# Reshaping a minibinder against a bacterial adenylate cyclase

The binder covers a patch of a gammaproteobacterial adenylate cyclase made of a helix, neighbouring strands and loops, where small hydrophobic side chains lie among charged ones. All structures and changes in binding described here are predictions, not measurements.

Target sequence: MSEHFVGKYEVELKFQVSDIAQLHKQLVRHKAIAFAVDNHEKDSYLEANGGDLAAKRISMVLREMNPSGIRLWIVKGPGSERCEATNIEDIDKVQSMLSTLGYQPAFTLEKRRSIYFVGKFHVTVDNLAGLGDFAEIAIMTDDASVLDNLKAECRDLADRLGLLAEQQESRSYRQLLGF

Starting binder, 94 residues: MSERFKTYAESLKKLLEALRSNRGLRKGKPISEEASRTLQNFYAYAGFFINEVVDDEEEKDELYDLKVKFVDDELSDEEIEAFFDRVEEVLERA

The predicted pose of the binder on its target:
């Protein structure tokens, strides 16, 4: 797993994007390195009987990306910055094991996503049907004491990429889609 | 070569063919949304292979600088063809 995805915490800023072509040019100018290009990303959100994960503000996700072939088990929360992910070999087996533990698919979220690295940061460029284009700037860490500093660094990178404060979106894709 | 590398390599080959055969795509001034997407994907795949395949840091920096100039319309037609040749050569090393 790339060093960019190692950590227990994630600082993430999301932006609505009106000029996707200009954002891509800025990524080139800042020497972004593509990790995944124009992937279909399918997220299966899992939930316990009675909604226990939602009540704790936890999202558990099995993610499949094509054509890169990336498959992830992701747990976001509790709290706004807790986020862990690991690669999985057999997504159907993991789903089966989680079903035995009492977790079932609740809904699916799909997007088109490209993932870039700009230095230590990752930048995603996303399209969601019915919502439009978005960008996310993120960085992961195991060290909770640096999260405020990393958030400031993400804002600085956003400025360099032309992603303005008024474009910032505080809602998750799950929230935007009403899940 | 991983399945991802194979898929990406096939994609880059097709994009290079499209860019060589359509001069309207070469100058970074896309006429349509499809043309814009073609250029965006070319930027991404070329960068991916330069990063993954080129070991020499000086060569890698040179190729990235050429990509920036391509995006900024700073390359002549001859320089664009030379840049495409460089990207194709990198792809063939993979």
């Amino acid at each position: 797993m790339s060093e960019h995805f190692v950590g227990k915490y994630e600082v993430e800023l999301k932006f609505q994007v009106s000029d996707i072509a200009q954002l891509h040019k800025q990524l080139v100018r800042h020497k972004a390195i593509a990790f995944a290009v124009d992937n279909h990303e399918k997220d299966s959100y899992l939930e316990a009987n009675g909604g226990d994960l939602a009540a704790k503000r936890i999202s558990m996700v099995l993610r499949e990306m094509n054509p890169s072939g990336i498959r992830l088990w992701i747990v976001k929360g509790p709290g706004s910055e807790r986020c862990e992910a690991t690669n999985i070999e057999d997504i159907d087996k993991v789903q089966s094991m989680l079903s035995t533990l009492g977790y079932q698919p609740a809904f699916t979220l799909e997007k088109r996503r490209s993932i870039y690295f700009v230095g230590k940061f990752h930048v995603t460029v996303d399209n969601l049907a019915g919502l439009g284009d978005f960008a996310e700037i993120a960085i992961m860490t195991d060290d909770a004491s640096v999260l405020d500093n990393l958030k400031a660094e993400c804002r600085d990178l956003a400025d360099r990429l032309g992603l303005l404060a008024e474009q910032q979106e505080s809602r998750s894709y799950r929230q935007l889609l009403g899940f | 070569m991983s399945e991802r590398f194979k898929t990406y390599a096939e994609s880059l080959k097709k994009l290079l063919e499209a860019l060589r055969s359509n001069r309207g795509l070469r100058k970074g001034k896309p006429i349509s949304e499809e043309a814009s997407r073609t250029l965006q994907n070319f930027y991404a795949y070329a960068g991916f292979f330069i990063n993954e395949v080129v070991d020499d840091e000086e060569e890698k920096d040179e190729l990235y600088d050429l990509k920036v100039k391509f995006v900024d319309d700073e390359l002549s037609d001859e320089e664009i063809e030379a840049f495409f040749d460089r990207v194709e050569e990198v792809l063939e090393r993979a």

Each step mutates the parent, meaning the best design so far. Mutations and numbered helices always belong to the binder.

## Step 1: Arg4Lys, Tyr8Trp, Arg37Met, Val68Ala

Is this variant predicted to be an improvement or a regression over the parent?

Result: A large regression. The complex cannot be modelled reliably. In the parent, helix 1's Arg4 and Tyr8 hydrogen-bond to the target backbone at Phe35 and Val37, Arg37 grazes target Asp38, and Val68 rests on target Arg29. Tryptophan lacks tyrosine's hydroxyl, but no mutation can be singled out.

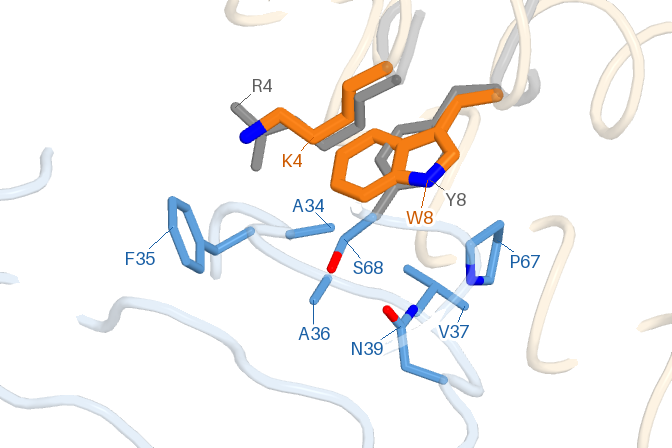
Tyr8Trp and Arg4Lys near target Phe35, Val37 and Ser68, with old side chains gray, new ones orange and target residues blue. Each close-up shows one of several predicted models, with close polar atoms joined by dashes; the discussion ignores those that don't recur across predictions.

## Step 2: Asn41Leu

Does Asn41Leu improve predicted binding?

Result: Yes, and it becomes the parent. On helix 2, asparagine only brushes target Val37 and Asp38, whereas leucine packs against Asp38. Closer packing may explain the gain, along with leucine's greater preference for helices.

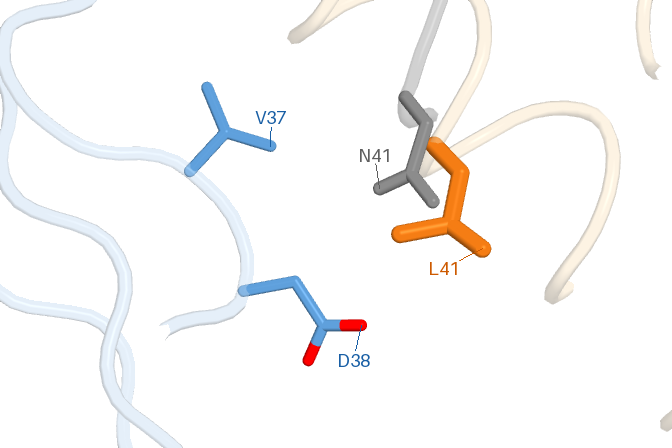
Asn41Leu beside target Val37 and Asp38.

## Step 3: Ala44Gly, Asn51Arg

Would you expect this pair to help the binder engage the target?

Result: No, it should hinder engagement severely. Ala44, on helix 2, nestles against target Val37 and Tyr116; glycine, lacking the methyl, hardly reaches them. Binder Tyr8 also loses its packing on Val37. Arg51 keeps asparagine's contact with target Ile33 and adds a hydrogen bond to the Ala34 backbone, without rescuing the variant.

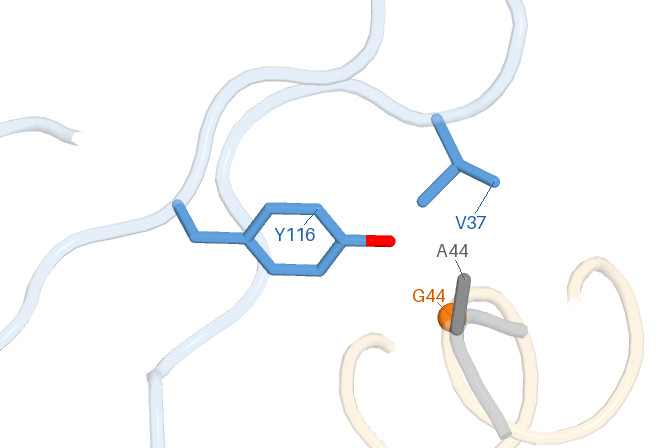
Ala44Gly beside target Val37 and Tyr116.

## Step 4: Arg4Tyr, Tyr45Met

Would you expect these mutations to destabilise the complex?

Result: No, predicted stability stays about the same, so the parent remains. Tyr4 adds target Pro67 to arginine's contact with Ser68. Met45, on helix 2, covers target Val37 as tyrosine does, and binder Val68 picks up target Lys31. Extra contacts need not bring a gain.

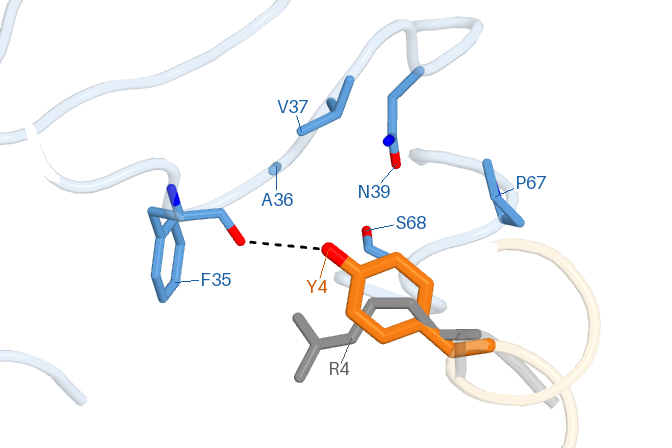
Arg4Tyr near target Pro67 and Ser68.

## Step 5: Asn51Thr, Lys67Phe, Val71His, Asp72Pro

Is modelled binding better or worse than the parent's?

Result: Much worse. No dependable arrangement emerges. Besides Asn51's contact with target Ile33, these mutations disturb helix 3, where Lys67 and Val71 lean on target Val28 and Asp72 forms a salt bridge with target Arg29. Proline removes that charge and may distort the helix, though any of the changes could contribute.

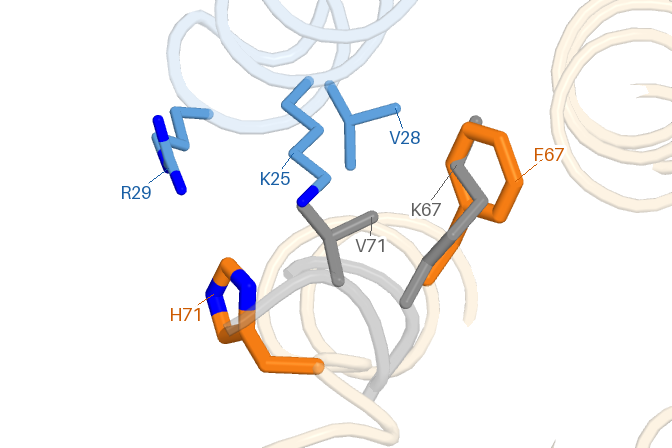
Val71His and Lys67Phe overlaid on the parent's pose, near target Lys25, Val28 and Arg29.

## Step 6: Thr7Pro, Tyr8Lys

Does this pair represent a predicted improvement?

Result: No, a steep regression. The binder's placement becomes uncertain. In the parent, both residues touch target Pro67, and Tyr8 also packs on Val37 and hydrogen-bonds to its backbone and to Asn39. Lysine probably cannot replace that ring and hydroxyl, while proline may kink helix 1.

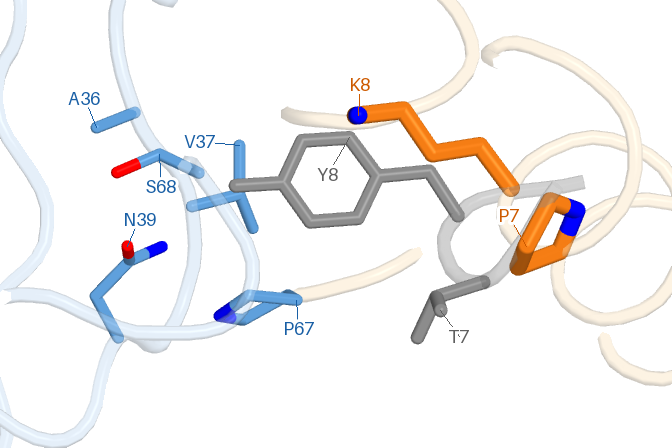
Tyr8Lys and Thr7Pro near target Val37, Asn39 and Pro67.

## Step 7: Asn51Arg

Should Asn51Arg alone help the binder engage?

Result: No, it is expected to hinder engagement greatly. Asparagine sits against target Ile33 from helix 2, but the arginine variant finds no convincing fit. A long, charged side chain may suit this hydrophobic spot poorly. Step 3's loss therefore cannot simply be assigned to glycine.

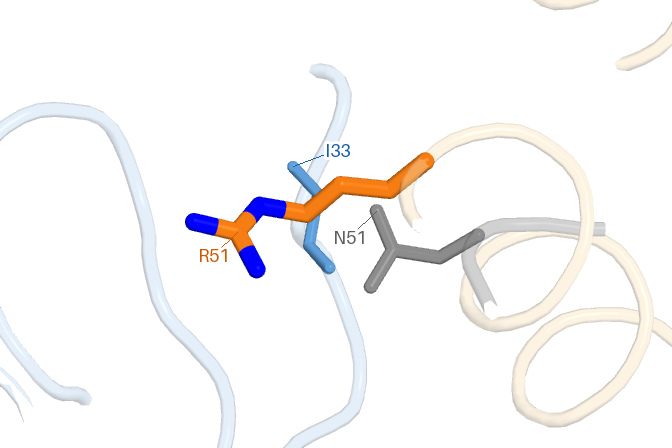
Asn51Arg beside target Ile33.

## Step 8: Arg4Phe, Leu41Val, Phe48Tyr, Asp65Glu

Is this set likely to destabilise the complex?

Result: Yes, it is likely to do so badly. The model settles on no trustworthy geometry. The original residues meet target Ser68, Asp38, Ala34 and Lys31 respectively, the last through a salt bridge. Even the conservative swaps alter shape or reach, but the cause remains unresolved.

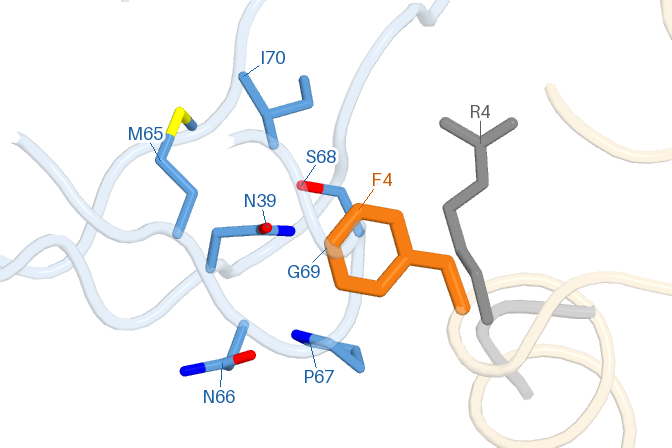
Arg4Phe overlaid on the parent's pose, near target Asn39, Pro67 and Ser68.

## Step 9: Tyr8Asn, Ala44Met

Does the prediction show an improvement or a regression?

Result: A major regression. The docking is unreliable. Both parent residues press on target Val37. Asparagine may be too short to reproduce Tyr8's hydrogen bonds, and methionine too large for alanine's niche beside target Tyr116.

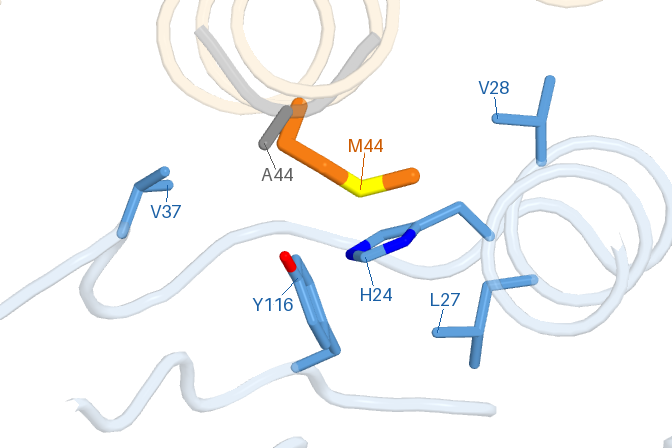
Ala44Met among target His24, Val28, Val37 and Tyr116.

## Step 10: Thr7Tyr, Asn51Gly

Do these mutations improve computed binding?

Result: No, it falls sharply. Tyr7 retains threonine's contact with target Pro67, but Gly51 lets go of target Ile33. Lost packing and a more flexible helix 2 are plausible causes, though tyrosine may share responsibility.

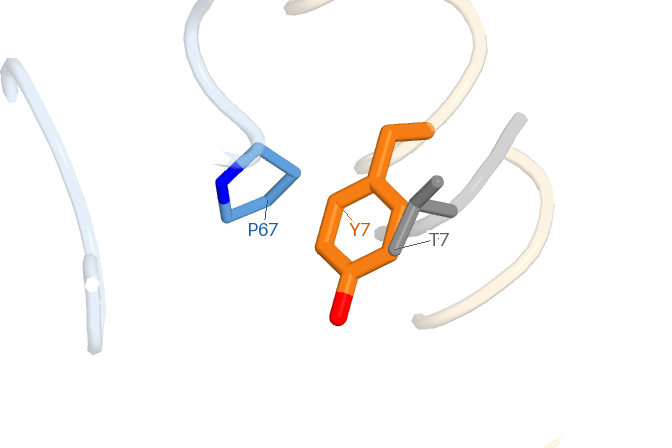
Thr7Tyr beside target Pro67.

## Step 11: Ala44Gly, Tyr45Glu, Gly47Ala, Asp72Glu

Would you expect this combination to aid engagement?

Result: No, it should be a serious hindrance. No credible complex is obtained. The first two mutations strip hydrophobic cover from target Val37, and Glu45 may bring negative charge near target Asp38. Gly47 has no lasting target contact to lose, while Glu72 lengthens the partner of target Arg29. Their effects cannot be separated.

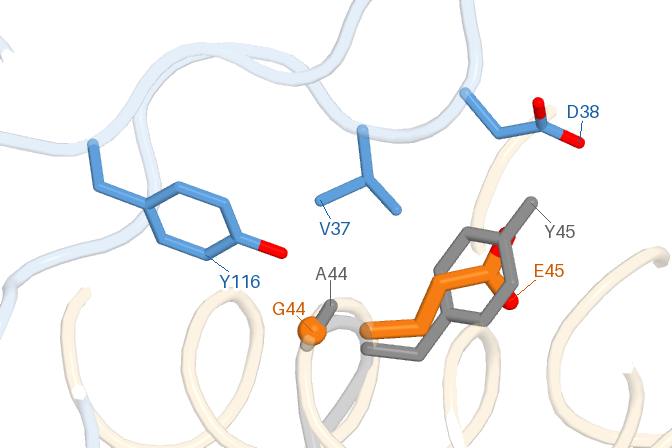
Ala44Gly and Tyr45Glu near target Val37, Asp38 and Tyr116.

## Step 12: Arg37Asn, Gln40Arg

Would you expect this helix 2 pair to destabilise the complex?

Result: Yes, a large destabilisation is predicted. In this parent, Arg37 forms a salt bridge with target Asp38, which neutral, shorter asparagine gives up. Arg40 lies against target His24 as glutamine does, and binder Val68 gains target Lys31. The missing charge pair is the likelier cause.

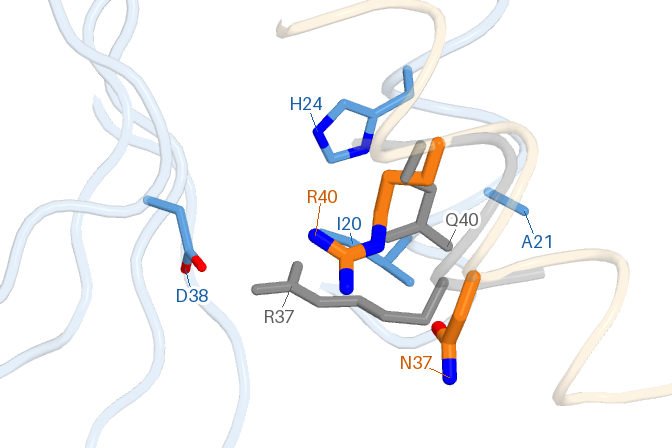
Gln40Arg and Arg37Asn near target His24 and Asp38.

## Step 13: Arg4Leu, Tyr45Leu

In predicted binding, is this variant a step up or down?

Result: A step up, making it the new parent. Leu4 reaches target Pro67 as well as Ser68, Leu45 keeps target Val37 covered, and binder Val68 gains target Lys31. Leucine's compact hydrophobic shape may fit well, but step 4 shows the same contacts, so they do not explain the difference.

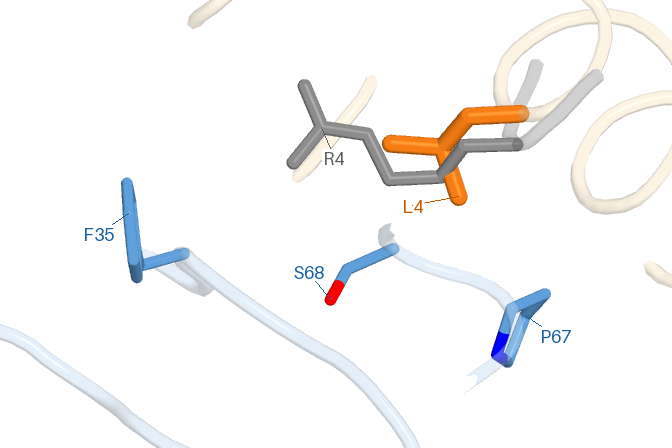
Arg4Leu near target Phe35, Pro67 and Ser68.

## Step 14: Leu4Glu, Thr7Val, Ser11Arg, Tyr43Phe

Does this variant improve modelled binding?

Result: Yes, and all four mutations carry forward. On helix 1, Ser11 makes no sustained target contact, whereas Arg11 forms a salt bridge with target Asp38, despite approaching the like-charged target Arg112. Glu4 still touches target Pro67 and Ser68. Val7 and Phe43 shed hydroxyls while staying on hydrophobic target Pro67 and Val28 respectively.

Elsewhere, binder Gln40 gains a hydrogen bond to target His24, while Leu41 leaves target Asp38 and Val71 leaves target Lys25. The salt bridge is an attractive explanation, but the mutations share the credit.

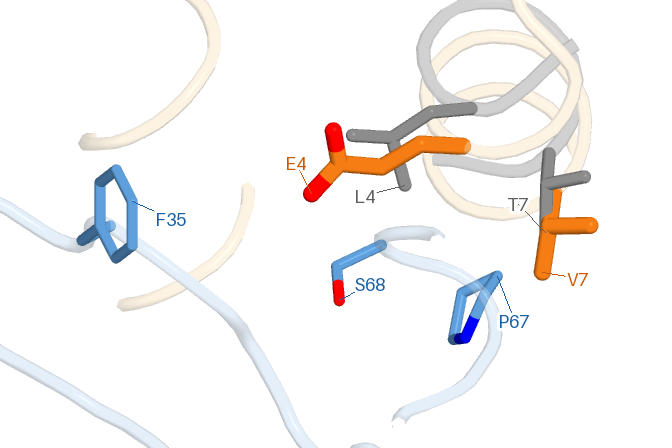
Leu4Glu and Thr7Val near target Phe35, Pro67 and Ser68.

## Step 15: Gln40Arg

Would you expect Gln40Arg alone to help engagement?

Result: No, predicted engagement is about the same, and the parent stays. Arginine keeps packing on target His24 but loses the hydrogen bond and trades target Ala21 for Ile20. Binder Gly28 and Val71 regain target Lys25, and Leu41 regains target Asp38, perhaps compensating. This tolerance points to Arg37Asn in step 12, although that parent differs.

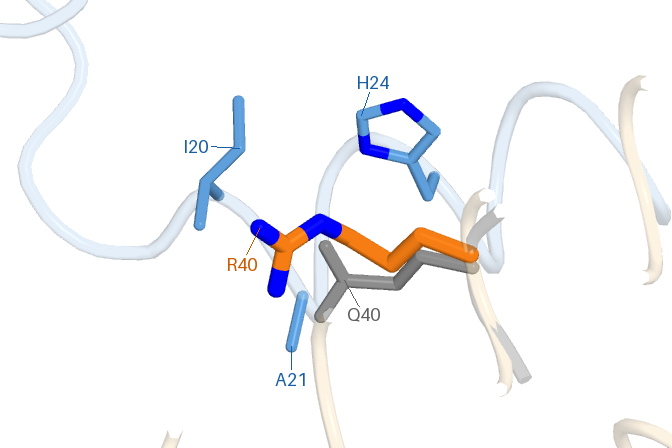
Gln40Arg near target Ile20, Ala21 and His24.

## What this target wants from a binder

The best design comes from step 14. Its interface is confidently modelled, and it is predicted to bind far better than the start.

Final sequence: MSEEFKVYAERLKKLLEALRSNRGLRKGKPISEEASRTLQLFFALAGFFINEVVDDEEEKDELYDLKVKFVDDELSDEEIEAFFDRVEEVLERA

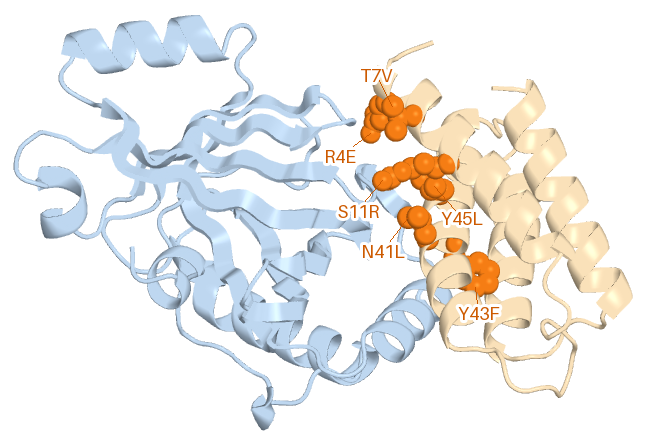
The final complex, with the target pale blue, the binder pale orange and side chains that differ from the start as orange spheres.

The predictions favor hydrophobic cover for target Val37, supplied by binder Tyr8, which also hydrogen-bonds, a small Ala44 and Leu45. Binder Phe43, Lys67, Val68 and Val71 surround target Val28, while Val7 meets target Pro67, Phe48 meets Ala34 and Asn51 meets Ile33.

They also favor complementary charges: a binder arginine at 11 or 37 for target Asp38, and Asp65 and Asp72 for target Lys31 and Arg29. Binder position 4 accepts varied chemistry, and position 40 takes glutamine or arginine.

The clearest thing to avoid is arginine at binder position 51. Replacing Tyr8, resizing Ala44 and introducing proline or glycine into the contact helices also look unfavorable, though that evidence comes only from combined mutations.